The target is a DUF4864 domain-containing protein from Hyphomicrobiales.

Target sequence: MEPPLPISLEQALYLIRSTLLTLNDANRSGNYTVLHDLAAPDFQAQNSAADLGENFSDLRRRNFDLYGAALLAPQFTETPALDQNGLLRLVGYFPTKPQQIKFDLVFQVVGGQWRLIAIAVATPEAAQTAAQ

Starting minibinder sequence: SPDRYTEDTDDYILYVKRFKMSSGEEAYFLVVKGKSGSHASVFAFILEKDREKEKKRYLDFILENL

Computed backbone of the complex, before any changes:
Amino acid sequence: MEPPLPISLEQALYLIRSTLLTLNDANRSGNYTVLHDLAAPDFQAQNSAADLGENFSDLRRRNFDLYGAALLAPQFTETPALDQNGLLRLVGYFPTKPQQIKFDLVFQVVGGQWRLIAIAVATPEAAQTAAQ
Amino acid sequence: SPDRYTEDTDDYILYVKRFKMSSGEEAYFLVVKGKSGSHASVFAFILEKDREKEKKRYLDFILENL
């Protein structure tokens, strides 16, 4: 019998919420070391906490609050799956307003833990708000 | 292609750094920052064998959210 997918929906939600709320806390404090420490060693080696801060500076400047990632169920736009390299990809959005929280997150298993290797975040306008 | 390069367009800035992992595999680190109001941002570690597919994927993520 083939083994099931490597994580449950609940574990996927934990990874999504934990990552996005850690980013939210970093944006509020200006301190990205915790987010950097959640990442896989190869990610950590190639960029710094300051590099993360620079890339997310526009969200920080707008004081954009990602706490909706704790309050709403995300809508997956791709079924959670392992790729051929054993990497876990989680893709979807939280239907917040006036702007959504879109995410594309990739994790690698390191020492029995899923560690971040890619983070893509966008805050597009929700369709009803954009109609104004 | 070079070990490091930047693409600066009207819609985004892309930074790429190529490197060799301790395993010997080629990889690159990709950073993309959108210039639109959606402020899409990407930090990604990508294996060389998946480079073109993954680069396109992340640029599409940015361009879809301008």

All structures and outcomes described here are computed predictions, and none has been confirmed by experiment.

## Mutant 1: V32N

Per the model, the binder mutation V32N probably leaves recognition of the target intact. Val32, on strand 3, only grazes target Asn55, and asparagine does the same, so the position seems to contribute little. Elsewhere, binder Met21 gains a contact with target Asp42, and binder Lys33 loses its hydrogen bond to target Ser57. The starting sequence remains the working design.

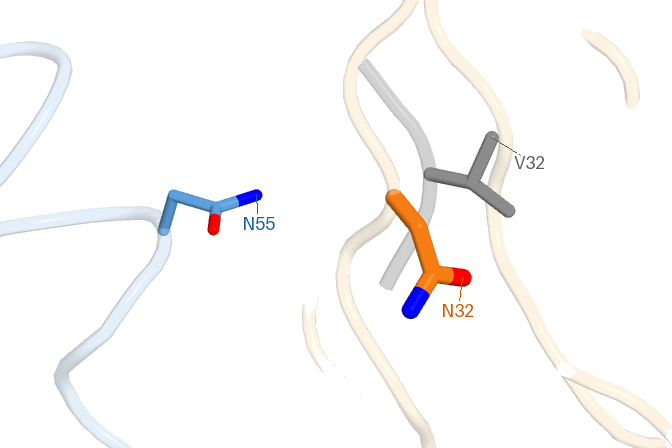
V32N beside target Asn55, with the old side chain in gray, the new one in orange and the target in blue. Dashes in these pictures mark polar contacts in a single prediction; the discussion ignores those that don't recur across predictions.

## Mutant 2: V42Y and N65F

After V42Y and N65F, the binder is predicted to hold the target more loosely than the working design does. On strand 4, Val42 rests against target Ala120, whereas tyrosine meets target Ile119. On helix 1, Phe65 still touches target Lys102 but cannot form the hydrogen bond that Asn65 makes.

Binder Ser41 also loses its backbone hydrogen bond with target Val121, and binder His39 leaves target Arg62. The added bulk may disturb the pairing of binder and target strands, although the two effects cannot be separated. Neither mutation is kept.

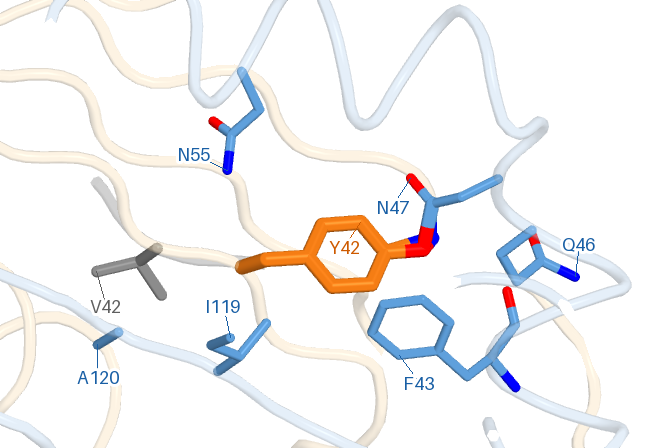
V42Y with target Ile119, Ala120 and surrounding residues.

## Mutant 3: M21K and V31L

Taken together, M21K and V31L appear binding-neutral in the model. On strand 2, Lys21 turns a marginal contact with target Asp42 into a salt bridge. On strand 3, Leu31 lies against target Asn55 as valine does. The new charge pair may only repay the cost of displacing water from both groups. The working design is unchanged.

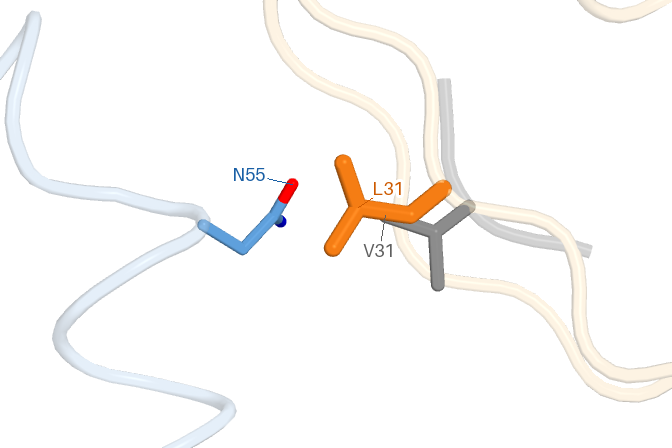
V31L next to target Asn55.

## Mutant 4: K33N

With K33N in this binder, predicted binding stays put. Lys33, on strand 3, forms a salt bridge with target Asp58 and hydrogen bonds to the target's Ser57 and Glu54 backbone. The shorter asparagine gives these up and only brushes target Asn55. Either the polar contacts are worth little, or gains elsewhere offset them, such as binder Phe43 reaching target Phe56. Lys33 is retained.

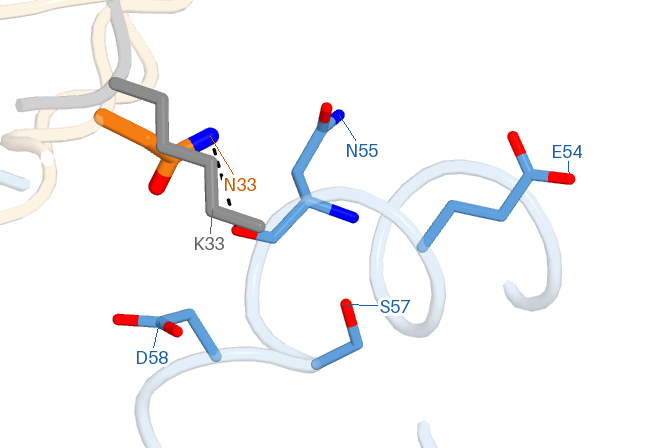
K33N with target Glu54, Asn55, Ser57 and Asp58.

## Mutant 5: S41V

The model indicates that S41V probably enhances recognition of the target. Ser41, on strand 4, touches target Phe56, pairs backbone to backbone with target Val121 and hydrogen bonds to the backbone of target Asn55. Valine gives up only the bond to Asn55, and binder Phe43 now also contacts target Phe56.

A nonpolar side chain plausibly suits this aromatic neighbor better than a hydroxyl does, and β-branched residues such as valine favor strand geometry. S41V enters the working design.

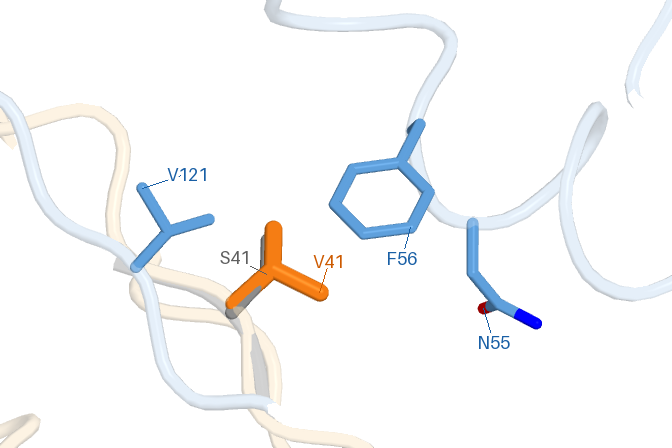
S41V among target Asn55, Phe56 and Val121.

## Mutant 6: F61I

After F61I, the binder is expected to grip the target more loosely than the working design does. From helix 1, Phe61 spreads across target Lys102, Asp104, Ala120, Val121 and Ala122. Isoleucine reaches only Asp104. The small target alanines likely leave a shallow surface that a broad ring covers better than a short, branched chain. Phe61 stays.

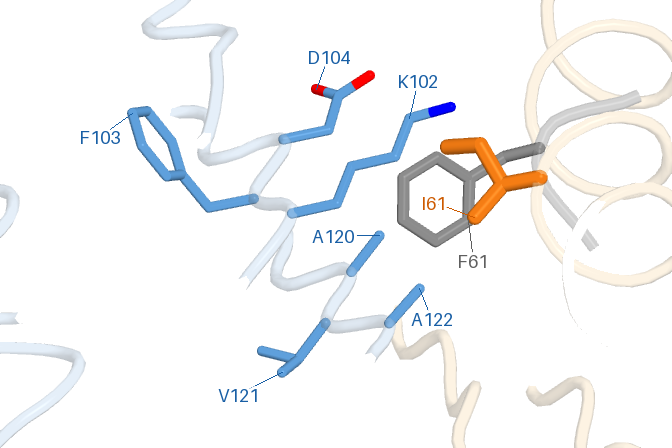
F61I facing target Lys102 to Asp104 and Ala120 to Ala122.

## Mutant 7: N65D

On its own, N65D appears neutral for computed binding. Asn65, near the end of helix 1, lies against target Lys102, Ala122 and Pro124 in the working design. Aspartate makes no lasting contact, even with the oppositely charged lysine. The contacts at this end of the helix therefore seem dispensable. N65D is not carried forward.

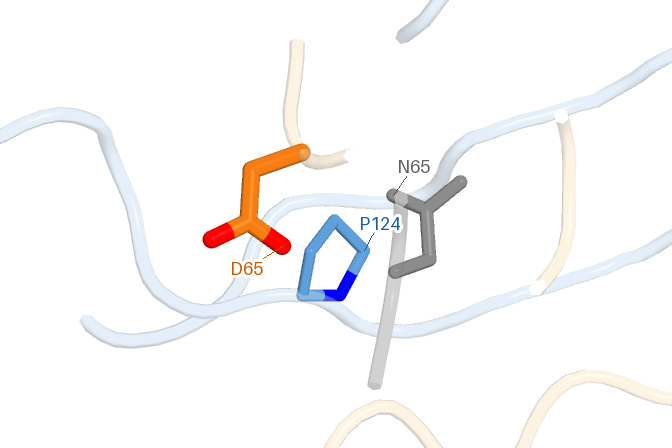
N65D near target Pro124, with the old binder superimposed on the new pose.

## Mutant 8: F61L

When F61L is made, predicted binding goes down. Leucine only skims target Lys102, Ala120 and Ala122, and it loses the ring's contacts with target Asp104 and Val121. Since leucine and isoleucine both fall short, hydrophobicity alone seems insufficient at this helix position, and the reach and flat face of phenylalanine probably matter. The working design keeps Phe61.

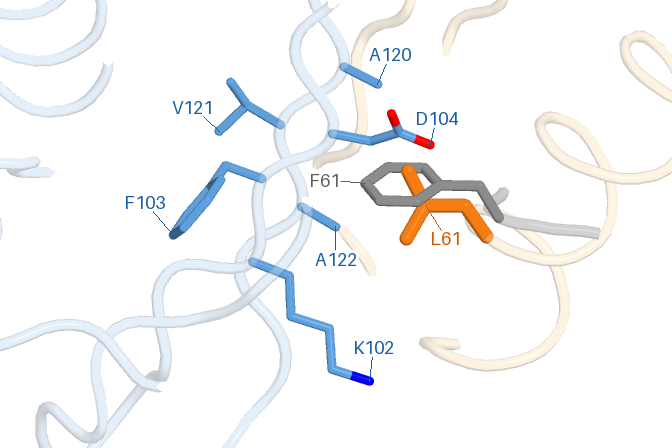
F61L with target Lys102, Asp104, Ala120, Ala122 and their neighbors.

## Mutant 9: K49S

According to the model, K49S probably preserves recognition of the target. Lys49, in the loop after strand 4, hydrogen bonds to target Asn85, while the much shorter serine finds no stable partner. A bond made by a flexible lysine may be worth little when water can replace it. The mutation is set aside.

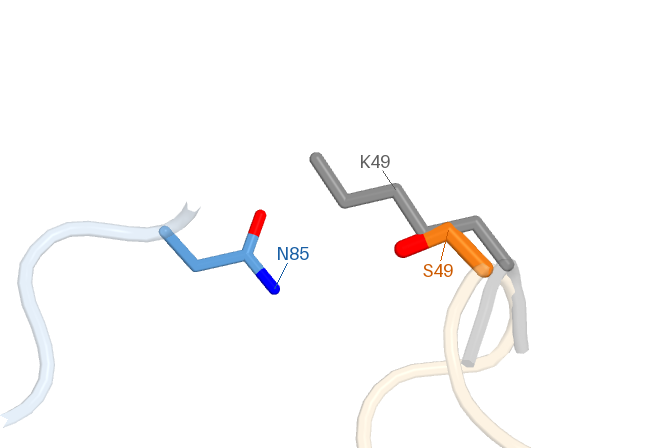
K49S beside target Asn85.

## Mutant 10: S38H

After S38H, the modelled binder holds the target about as tightly as the working design does. Ser38, in the loop before strand 4, lightly touches target Thr123 and Pro124. His38 makes backbone hydrogen bonds with Thr123 and leans on target Pro124 and Glu125. These added contacts do not explain the unchanged outcome. Ser38 is retained.

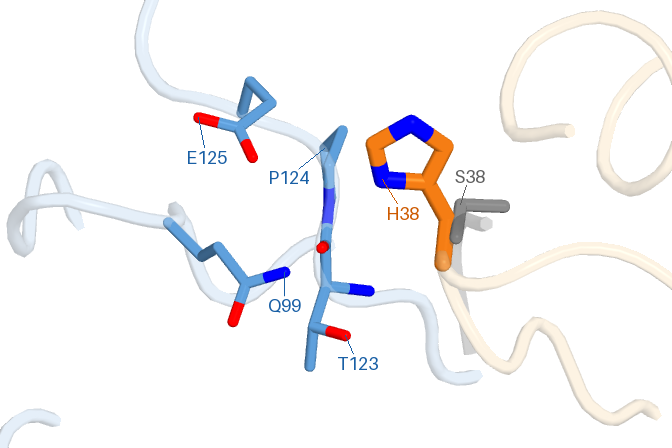
S38H with target Gln99, Thr123, Pro124 and Glu125.

## Mutant 11: A40P and F43I

As a pair, A40P and F43I appear to favor binding in the prediction. Pro40, just before strand 4, keeps alanine's contact with target Ala122. Within the strand, Ile43 retains the backbone bond to target Ile119 and contacts with target Phe43, Asn55 and Phe56, but loses the ring's packing against target Asn47, Leu52 and Ile119. Binder Ser38 gains a backbone hydrogen bond to target Arg62.

Proline may stiffen the entry to the strand, and β-branched isoleucine may steady the strand itself. Neither is tested alone, so the gain belongs to the pair, and both join the working design.

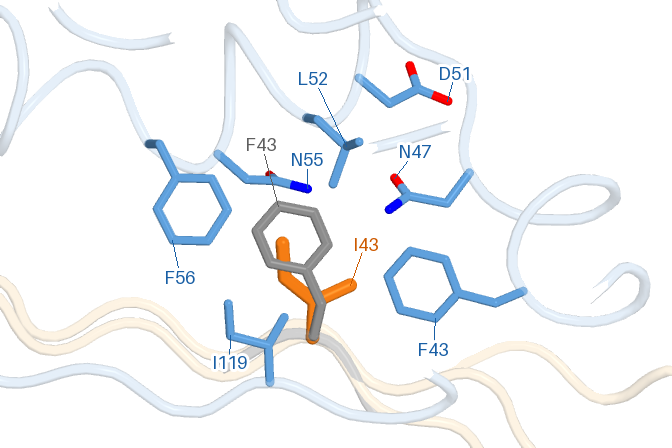
Binder F43I among target residues including Phe43, Asn55, Phe56 and Ile119.

## Mutant 12: F45V

With F45V, computed binding to the target goes up. Phe45, on strand 4, contacts target Ile117 and pairs with its backbone. Valine keeps both interactions and also meets target Phe43, while binder Phe29 loses contact with that ring and binder Lys17 draws away from target Gln46. As at position 41, a compact β-branched residue plausibly fits the nonpolar surface while supporting the strand. F45V is carried forward.

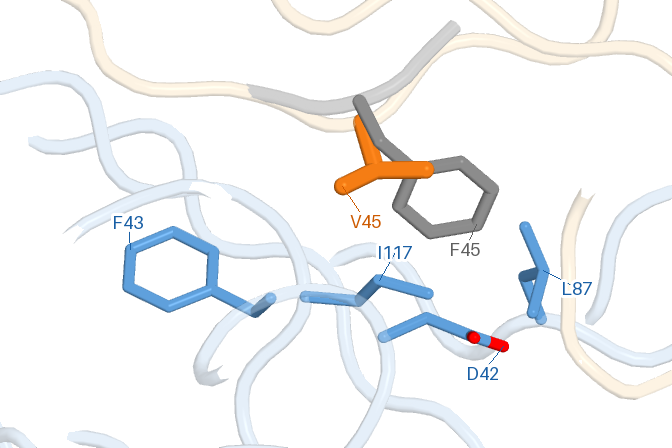
F45V with target Asp42, Phe43, Leu87 and Ile117.

## Mutant 13: K17T and D50E

Per the model, K17T with D50E probably leaves recognition unchanged. Position 17, on strand 2, has only a glancing contact with target Gln46 as either residue. In the loop after strand 4, Glu50 keeps aspartate's hydrogen bond to target Asn85 and adds one to target Gln84. As with K49S, hydrogen bonding from this loop seems to have little influence. Neither mutation is adopted.

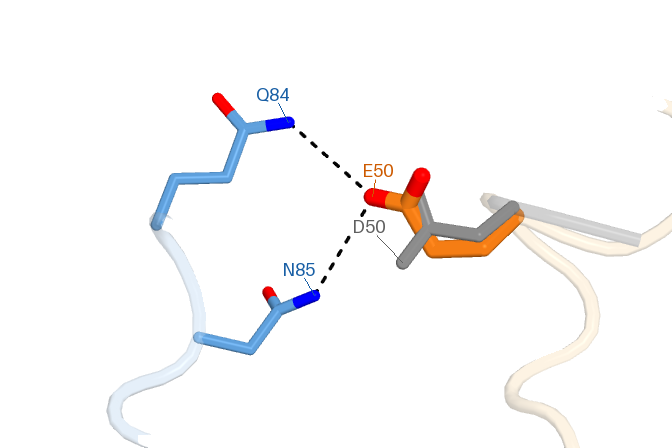
D50E beside target Gln84 and Asn85.

## Mutant 14: K33Q

After K33Q, the predicted hold on the target roughly matches that of the working design. Lys33 hydrogen bonds to the target backbone at Glu54, and glutamine bonds to it at Asn55 instead. Together with K33N, this suggests that the strand 3 position needs neither a positive charge nor a particular partner. Lys33 remains.

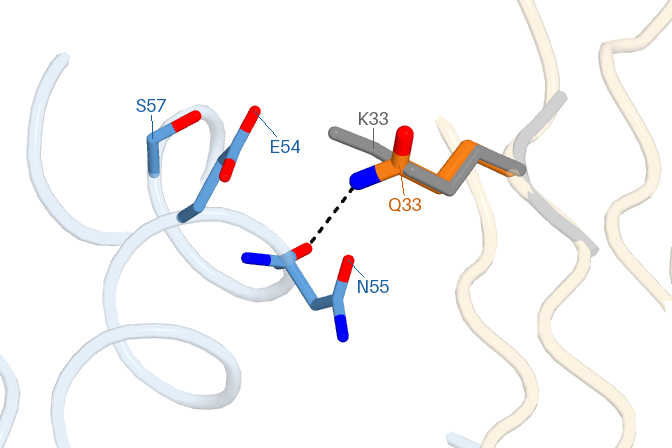
K33Q with target Glu54, Asn55 and Ser57.

## Mutant 15: F29K and V32A

In combination, F29K and V32A, both on strand 3, appear neutral for modelled binding. Phe29 rests on target Gln46 and Asn47, while lysine stays against Gln46 and hydrogen bonds to its backbone. This polar patch seems to accept a long charged chain as readily as a ring. Position 32 has no persistent target contact before or after. The working design is unchanged.

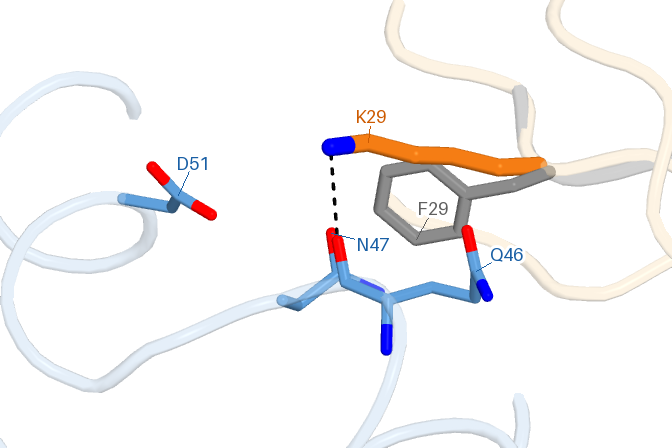
F29K near target Gln46, Asn47 and Asp51.

## Mutant 16: L47H and R57E

When L47H and R57E are made, predicted binding holds steady. On strand 4, His47 touches target Asn85 as leucine does. On helix 1, Arg57 forms salt bridges with target Glu78 and Asp104 but sits close to the like charge of target Arg89. Glu57 pairs with Arg89 instead, and binder Tyr58 loses contact with target Ala120. This mixed-charge patch apparently offers a partner to either sign. Neither mutation is kept.

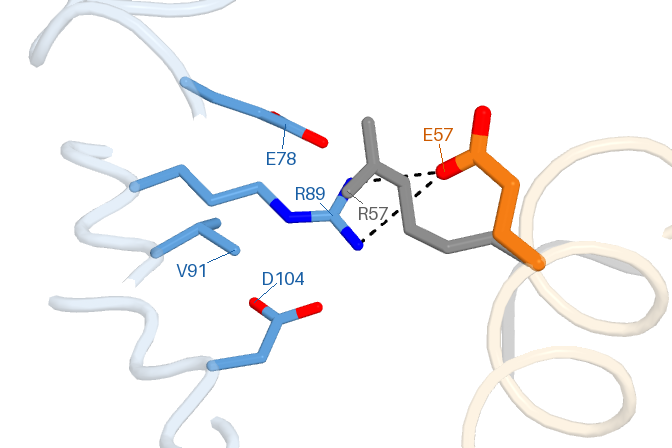
R57E with target Glu78, Arg89, Val91 and Asp104.

## Final design and target preferences

The best design in the series is mutant 12, which carries A40P, S41V, F43I and F45V. Its predicted binding is far better than that of the starting design, and its interface is modelled with confidence.

Final sequence: SPDRYTEDTDDYILYVKRFKMSSGEEAYFLVVKGKSGSHPVVIAVILEKDREKEKKRYLDFILENL

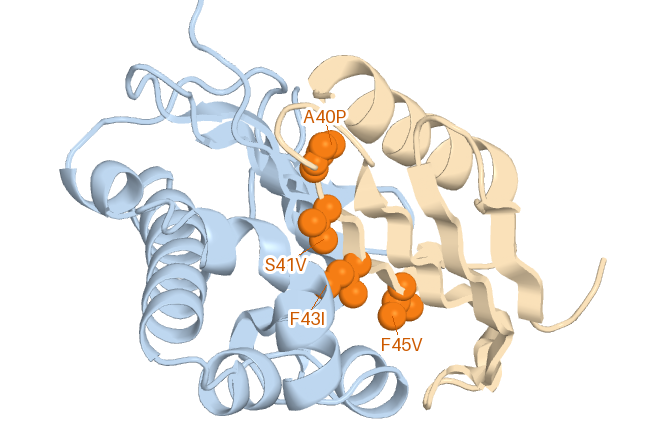
The final complex, with the target in pale blue, the binder in pale orange and the side chains that differ from the start as orange spheres.

The predictions favor a binder whose strand 4 pairs with the target backbone, joining binder positions 41, 43 and 45 to target Val121, Ile119 and Ile117. Compact, nonpolar, β-branched side chains suit these positions, where they meet target Phe43 and Phe56. Valines at 41 and 45 are each supported individually, whereas isoleucine at 43 is supported only together with proline at 40.

The other anchor is binder Phe61, whose ring covers the target surface around Lys102 and Ala120 to Ala122. The predictions disfavor smaller aliphatic residues there. They also disfavor placing large aromatics at binder positions 42 and 65 together, a combination that costs part of the strand pairing.

The surrounding contacts are more permissive. Binder positions 17, 21, 29, 31, 32, 33, 38, 47, 49, 50 and 57 accept the substitutions tried, and their new hydrogen bonds and salt bridges bring no clear predicted gain. The predictions thus favor an intact strand pairing, compact hydrophobic residues at 41, 43 and 45, and a broad aromatic ring at 61.